Reading substitutions in a nanobody against a bacterial RNA-binding protein

The target, an RNA-binding protein from Ruminococcus sp., or possibly one domain of it: MKTAVNVSKGLIVRATAGRESGRLFVITETENQYCMIADGKSRKLSSPKRKNPRHLQFTEKCVDLNNMTDRKLKKILSQYSEELT

The starting binder, a 126-residue nanobody: QVQLVESGGGLVQPGGSLRLSCAASGSISKVIQSGWYRQAPGKQRELVAHINSDGTTLYADSVKGRFTISRDNAKNTVYLQMNSLKPEDTAVYYCNELTENDDGSDPGGGGFYLSWGQGTQVTVSS

Backbone model:
Amino acid sequence: MKTAVNVSKGLIVRATAGRESGRLFVITETENQYCMIADGKSRKLSSPKRKNPRHLQFTEKCVDLNNMTDRKLKKILSQYSEELT
Amino acid sequence: QVQLVESGGGLVQPGGSLRLSCAASGSISKVIQSGWYRQAPGKQRELVAHINSDGTTLYADSVKGRFTISRDNAKNTVYLQMNSLKPEDTAVYYCNELTENDDGSDPGGGGFYLSWGQGTQVTVSS
């Protein structure tokens, strides 16, 4: 069953270029031509990074960002990464 | 809204080749990135290859030199040519496509739409 979704807050993505290459993030905001990403580690929720969506791999998983903290986000992404391997 | 349909999967012997197609239909928004992902049983979906609208490509290390992604913009179709297939390539292959979200309804303006196909099975077995 095919499902199209807006790229929106909470979508888990993997960076494919730059210093963040290979690392997992969530999208915190979208703009006209860019996504804002955070992982609760090097890119905290209060200071997300602007990223060109061309430099992202996408997943089908979303995280609920309501009441999210950097510590919780780090844990969620770490657990997701272990499930990938 | 865009609909994606994969085709071209099947059963093939090691060393063989398959060509997957991903045809897009519906309202054609500006495409930013098209990709092929795969998922083996019990594993999460992983990138195989993607191609951006400017033509730049990225391949997983495990498929470099064997697989080629390409896009025919006139047909709104993305291809994955798979050569020298190995049993480890066995998986369901999904295409996806990132397009501009032109409905303007999200707070803060702009945005993107990500569409996934329903998948096509590739089985490499002797």

The site spans the target's N-terminal segment, the region around Gln33, and the stretch from Pro53 to Glu60. The binder's CDR3 pairs its backbone with target Val5 and Val7, while CDR1 and CDR2 meet target Arg54. Numbering runs sequentially along each chain, without an antibody scheme. All structures and changes in binding here are predictions, not measurements. Each variant alters the parent sequence, the best design so far.

1. What follows from changing isoleucine 32 to phenylalanine and glycine 109 to aspartate? Ile32 in CDR1 rests on target Arg54, and Gly109 in CDR3 has no lasting contact. Result: The variant ranks worse and has no reliable pose. Added bulk or lost loop flexibility could be responsible.

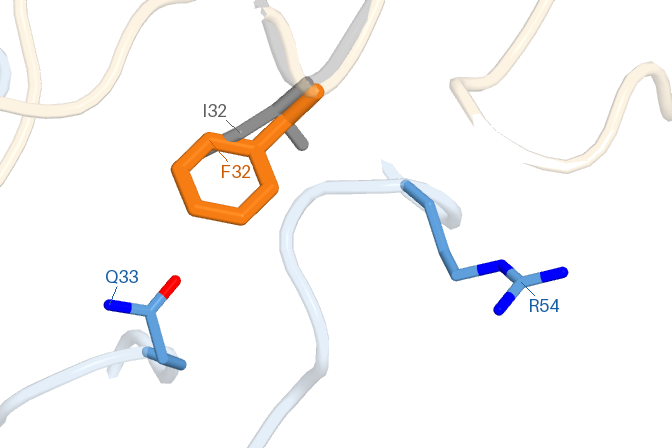
Isoleucine 32 to phenylalanine near target Gln33 and Arg54, with the old side chain gray, the new one orange and target residues blue. Only one of the repeated predictions is pictured each time, with dashes for its possible hydrogen bonds; the discussion ignores those that don't recur across predictions.

2. How does CDR3 take glutamate 100 to tyrosine and leucine 114 to methionine? Glu100 grazes target Gln33, while Leu114 pairs backbones with target Val5 and leans on Phe58. Result: This variant comes out ahead in the prediction and becomes the parent sequence. Tyr100 packs against target Gln33, and Met114 keeps the old contacts while adding Val7. A broad ring and a flexible nonpolar chain may cover these surfaces better, although binder Gln33 and Ser53 lose hydrogen bonds to target Arg54.

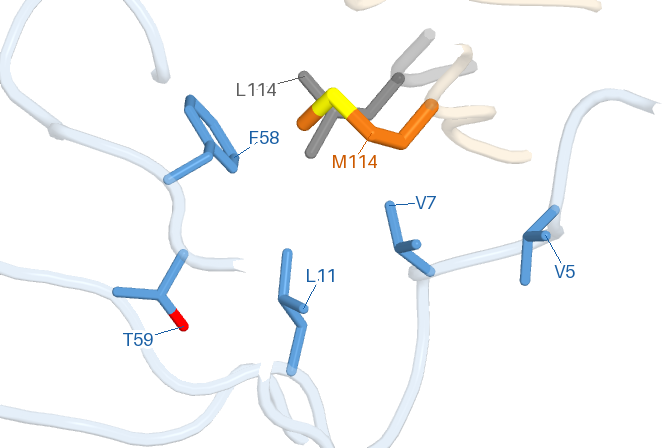
Leucine 114 to methionine among target Val5, Val7, Leu11 and Phe58.

3. Does glycine 108 to tyrosine make a difference? This CDR3 glycine has no regular partner on the target. Result: The variant ranks about level, and the parent sequence stays. Tyr108 only brushes target Asn6, to which the backbone of binder Gly110 now hydrogen-bonds. The ring probably buries too little to matter.

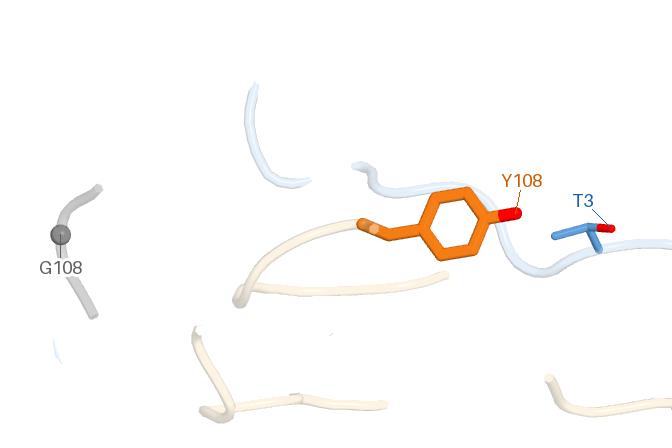
Glycine 108 to tyrosine near target Thr3, with the old binder laid onto the new pose.

4. What about lysine 30 to serine, glutamine 33 to asparagine, phenylalanine 112 to leucine and methionine 114 to isoleucine? In CDR1, Lys30 touches target Gln33, and binder Gln33 bonds to the Leu56 backbone and contacts Phe58. Phe112 pairs with target Val7 and packs against Thr30, Gln33, Cys35 and Pro53; Met114 lies on Val7 and Phe58. Result: A far weaker binder is expected, with no dependable pose. So many contacts change that no single substitution can be blamed.

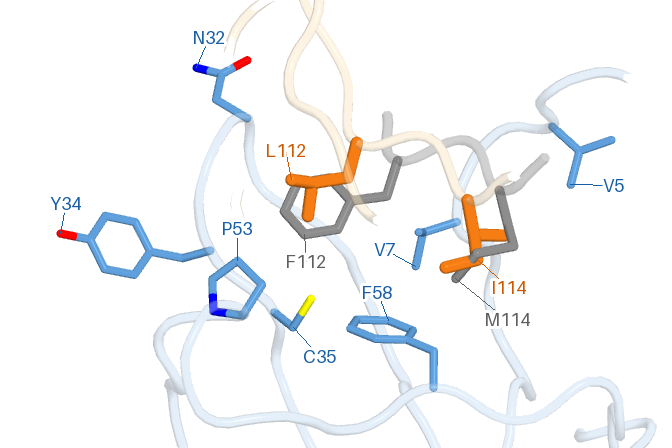
Phenylalanine 112 to leucine and methionine 114 to isoleucine near target Val7, Cys35, Pro53 and Phe58.

5. What happens on reverting tyrosine 100 to glutamate alone? The ring lies against target Gln33. Result: The variant falls far behind in the prediction and lacks a trustworthy pose. Met114 is still present, so it is not enough by itself. Tyrosine likely supplies packing that a charged carboxylate cannot.

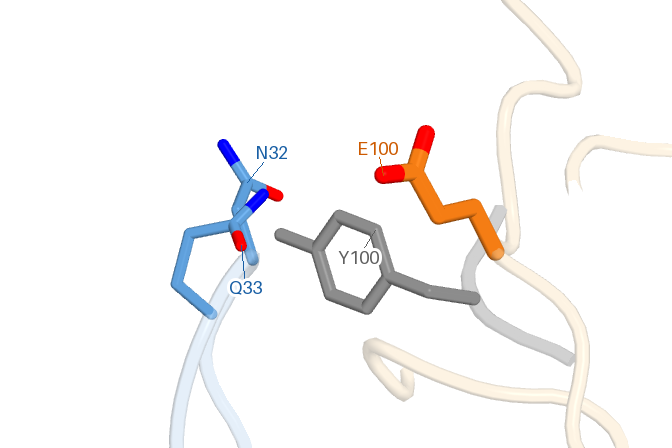
Tyrosine 100 to glutamate beside target Asn32 and Gln33.

6. How do asparagine 52 to alanine, tyrosine 100 to glutamine, glycine 110 to aspartate and tyrosine 113 to lysine fare together? Asn52 in CDR2 bonds to the backbone of target Arg54, Tyr100 covers Gln33, and the Gly110 backbone bonds to Thr30. Tyr113 lies along target Ala4, Val5 and Asn6, hydrogen-bonding to the last. Result: They underperform badly in silico, leaving the pose uncertain. Losing both aromatic rings is a plausible cause, though neither loss is isolated here.

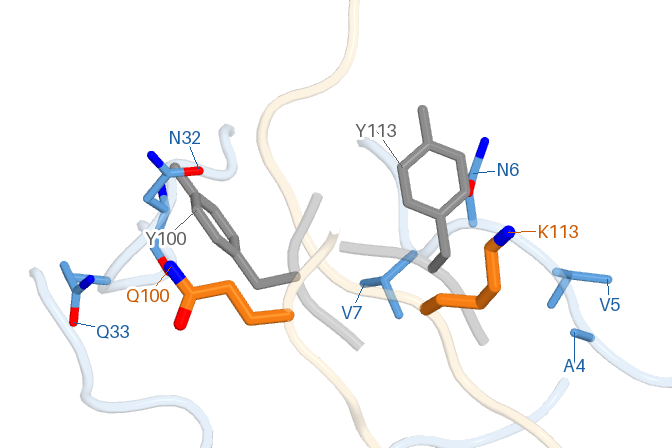
Tyrosine 113 to lysine and tyrosine 100 to glutamine near target Ala4 to Val7, Asn32 and Gln33.

7. What does methionine 114 to valine do? Met114 pairs backbones with target Val5 and packs against Val7 and Phe58. Result: It is expected to hurt greatly, and no convincing pose emerges. Valine is nonpolar too, but short and branched next to the backbone. It probably cannot reach target Phe58 as leucine and methionine do.

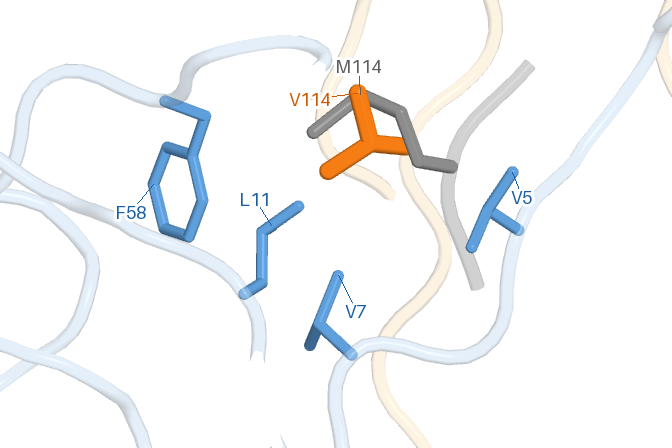
Methionine 114 to valine among target Val5, Val7, Leu11 and Phe58.

8. Where do aspartate 54 to tyrosine, tyrosine 100 to serine, phenylalanine 112 to leucine and tyrosine 113 to lysine lead? Asp54 in CDR2 forms a salt bridge with target Arg54. The aromatic residues contact target Gln33, the Cys35 and Pro53 patch, and Ala4 to Asn6, respectively. Result: The variant ranks far worse, without a credible pose. Removing a charge pair along with so much packing surface may explain this, but the effects cannot be separated.

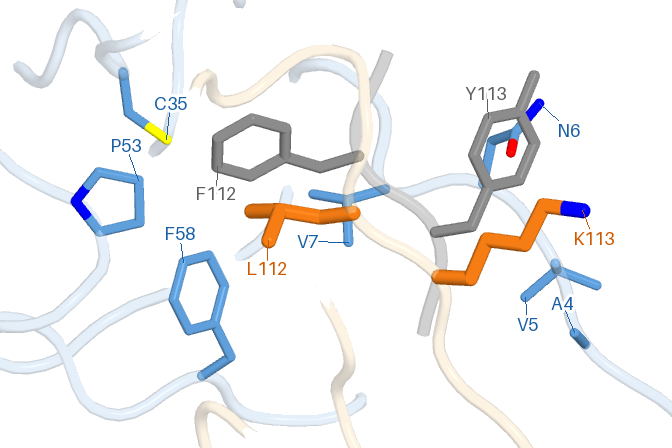
Phenylalanine 112 to leucine and tyrosine 113 to lysine near target Ala4 to Val7, Cys35, Pro53 and Phe58.

9. What comes of glycine 110 to glutamate and glycine 111 to proline? The Gly110 backbone bonds to target Thr30, and Gly111 skims Ser8 and Thr30. Result: The pair lands far behind in the prediction, with the pose unresolved. Glycine allows backbone angles that other residues resist, proline especially, so CDR3 may no longer turn into its pairing with the target.

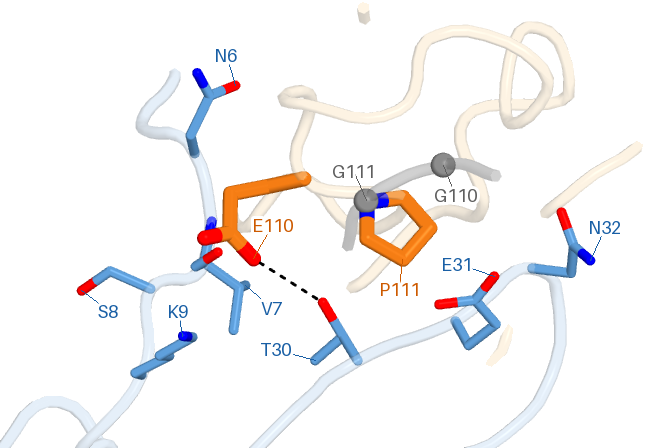
Glycine 111 to proline and glycine 110 to glutamate near target Asn6 to Lys9 and Thr30 to Asn32.

10. How about lysine 30 to asparagine with tyrosine 113 to serine? Lys30 rests on target Gln33, and Tyr113 covers Ala4 to Asn6. Result: This variant is expected to be a weaker binder. Asn30 makes no lasting contact, while Ser113 keeps a hydrogen bond to target Asn6 but loses the ring's packing. Binder Met114 also leaves target Val7. Despite some new contacts elsewhere, the smaller side chains seem to cover too little.

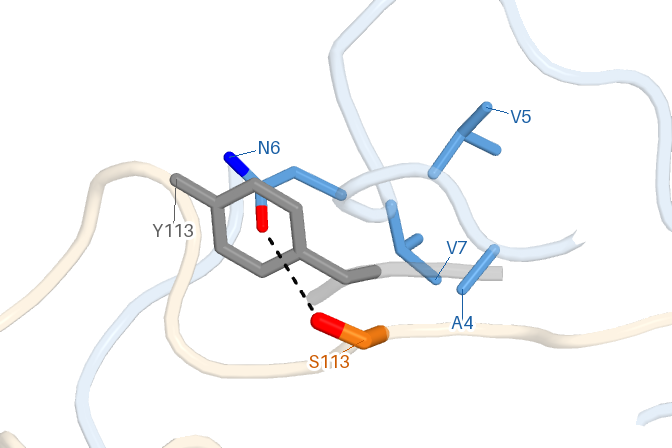
Tyrosine 113 to serine alongside target Ala4 to Val7.

11. What is the effect of isoleucine 32 to histidine, aspartate 54 to tryptophan, phenylalanine 112 to tyrosine and methionine 114 to valine? Ile32 touches target Pro53, Asp54 pairs with Arg54, Phe112 reaches Cys35 and Pro53, and Met114 contacts Val7 and Phe58. Result: The set ranks far worse and gives no reliable pose. Val114 was damaging alone, so this says little about the others.

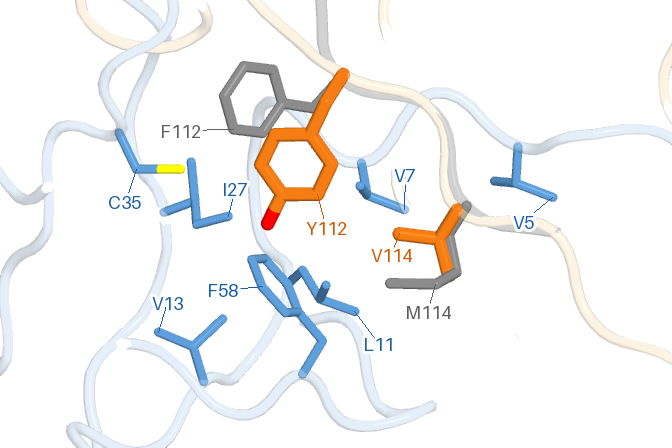
Phenylalanine 112 to tyrosine and methionine 114 to valine near target Val7, Leu11, Cys35 and Phe58, with the variant laid onto the earlier design's pose.

12. What does phenylalanine 112 to valine do alone? Phe112 makes backbone bonds to target Val7 and Ser8 and packs against Thr30, Gln33, Cys35 and Pro53. Result: The variant outperforms by a wide margin in silico and becomes the parent sequence. Val112 keeps the backbone pairing and packs against target Val7, Thr30 and Gln33, giving up Cys35 and Pro53. Binder Tyr37 gains packing on target Phe58, and binder His50 a bond to the Arg54 backbone, while binder Gln33 loses its hold on Leu56 and Phe58. Valine favors strand geometry, and its compactness may let the surfaces settle together.

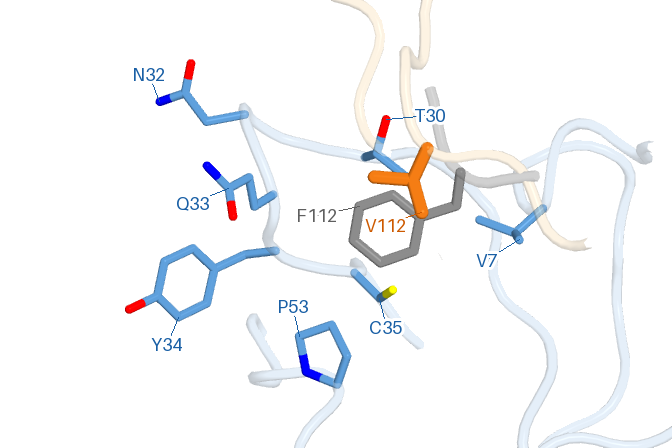
Phenylalanine 112 to valine near target Val7, Thr30, Gln33, Cys35 and Pro53.

13. How does CDR3 respond to asparagine 96 to serine, aspartate 106 to threonine, valine 112 to lysine and tyrosine 113 to phenylalanine? Asn96 and Asp106 lightly touch target Phe58 and Asn6, respectively. Val112 sits against target Val7, Thr30 and Gln33, and Tyr113 along Ala4 to Asn6. Result: Much weaker binding is predicted, with no settled pose. A long, charged lysine beside target Val7 is a likely suspect, though it is not tested alone.

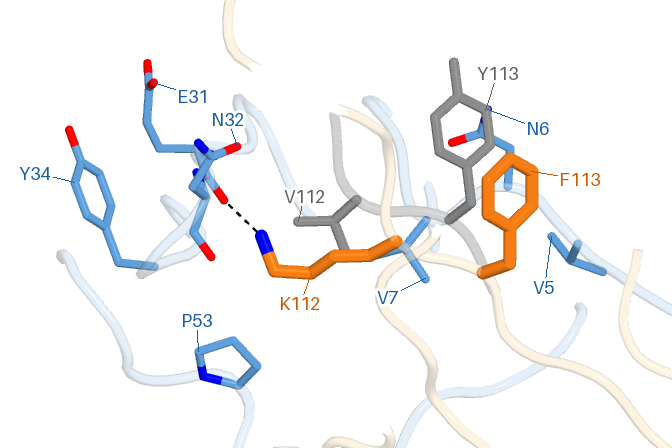
Valine 112 to lysine and tyrosine 113 to phenylalanine near target Val5 to Val7, Tyr34 and Pro53.

14. And tyrosine 100 to phenylalanine, aspartate 106 to glutamate, valine 112 to alanine and serine 115 to asparagine? Tyr100 packs against target Asn32 and Gln33, and Val112 against Val7, Thr30 and Gln33. Asp106 and Ser115 just reach target Asn6 and Ala4, respectively. Result: The variant underperforms severely in silico, and its pose is doubtful. Alanine may be too small, or the tyrosine hydroxyl may matter; this combination cannot tell us which.

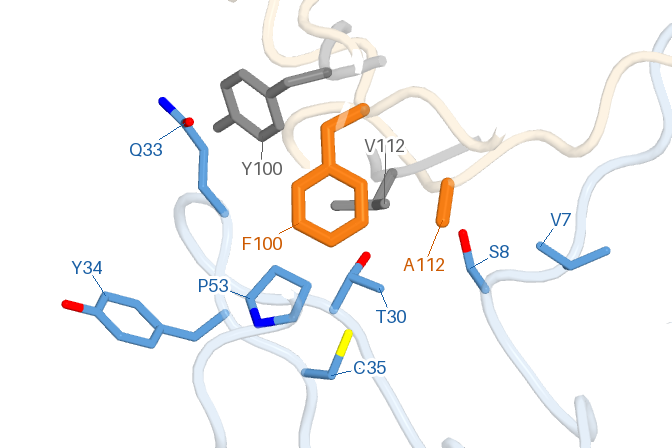
Valine 112 to alanine and tyrosine 100 to phenylalanine near target Val7, Thr30, Gln33 and Tyr34.

15. What of tyrosine 113 to threonine with serine 115 to glutamine? Tyr113 lies over target Ala4 to Asn6, and Ser115 grazes Ala4. Result: These substitutions are expected to hurt badly, and no dependable pose appears. Lost ring packing would fit variant 10, but Gln115 could also contribute.

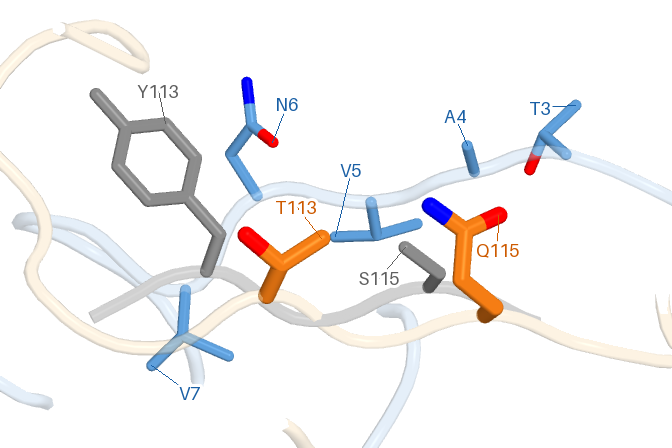
Tyrosine 113 to threonine and serine 115 to glutamine along target Thr3 to Val7.

16. How do asparagine 52 to lysine, leucine 58 to asparagine, leucine 98 to isoleucine and serine 105 to glycine play out? In CDR2, Asn52 rests on target Arg54 and Leu58 on Thr16. In CDR3, Leu98 contacts target Pro53 and Phe58, and Ser105 has no steady partner. Result: The variant ranks better, and all these substitutions are kept. The pose shifts, with Lys52 hydrogen-bonding to the backbones of target Pro53, Arg54 and Leu56. Asn58 skims target Gln57, Ile98 stays on Phe58, and Gly105 remains free. Binder Ile32 and Gln33 gain contact with target Phe58, while binder Tyr37 loses its bond to that residue's backbone. Lysine's amino group suits a cluster of backbone carbonyls, which may explain the gain, but no substitution is isolated.

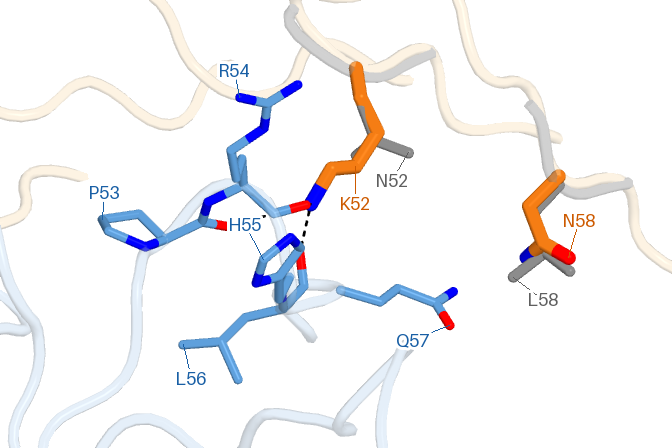
Asparagine 52 to lysine and leucine 58 to asparagine near target Pro53 to Gln57, with the old binder laid onto the new pose.

The best design combines variants 2, 12 and 16, ranks far better than the start, and has a confidently predicted interface: QVQLVESGGGLVQPGGSLRLSCAASGSISKVIQSGWYRQAPGKQRELVAHIKSDGTTNYADSVKGRFTISRDNAKNTVYLQMNSLKPEDTAVYYCNEITYNDDGGDPGGGGVYMSWGQGTQVTVSS

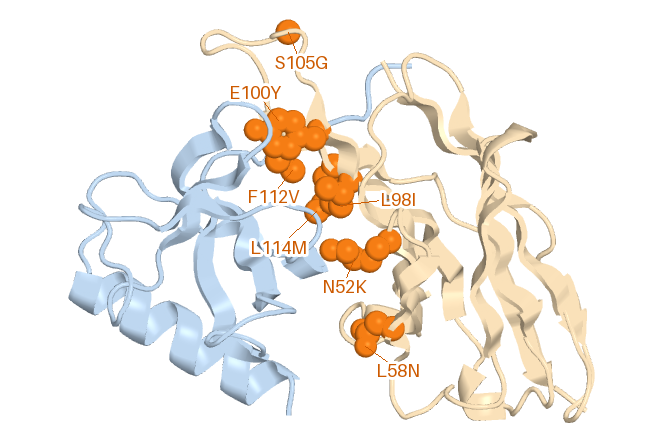
The whole final complex, with the target pale blue, the binder pale orange and side chains that differ from the start as orange spheres.

The predictions favor a CDR3 that pairs its backbone with target Val5 and Val7. That strand does best with compact valine at binder position 112, tyrosine at 113 over target Ala4 to Asn6, and a long nonpolar side chain at 114, where methionine ends up against target Val7, Leu11 and Glu60. Tyrosine is favored at 100, packing against target Thr30, Gln33, Tyr34 and Pro53 and bonding to nearby backbone.

In the final model, binder Ile32, Gln33, Ile98 and Val112 surround target Phe58. Polar contacts complete the site: binder Lys52 with the backbone around target Arg54, binder His50 with Gln57, and binder Arg45 in a salt bridge with Glu60.

The clearest things to avoid, by prediction, are glutamate at 100, valine at 114 and the bulk of phenylalanine at 112. Evidence from combined substitutions also argues, less firmly, against lysine or alanine at 112, replacing Tyr113, and replacing the glycines at 110 and 111.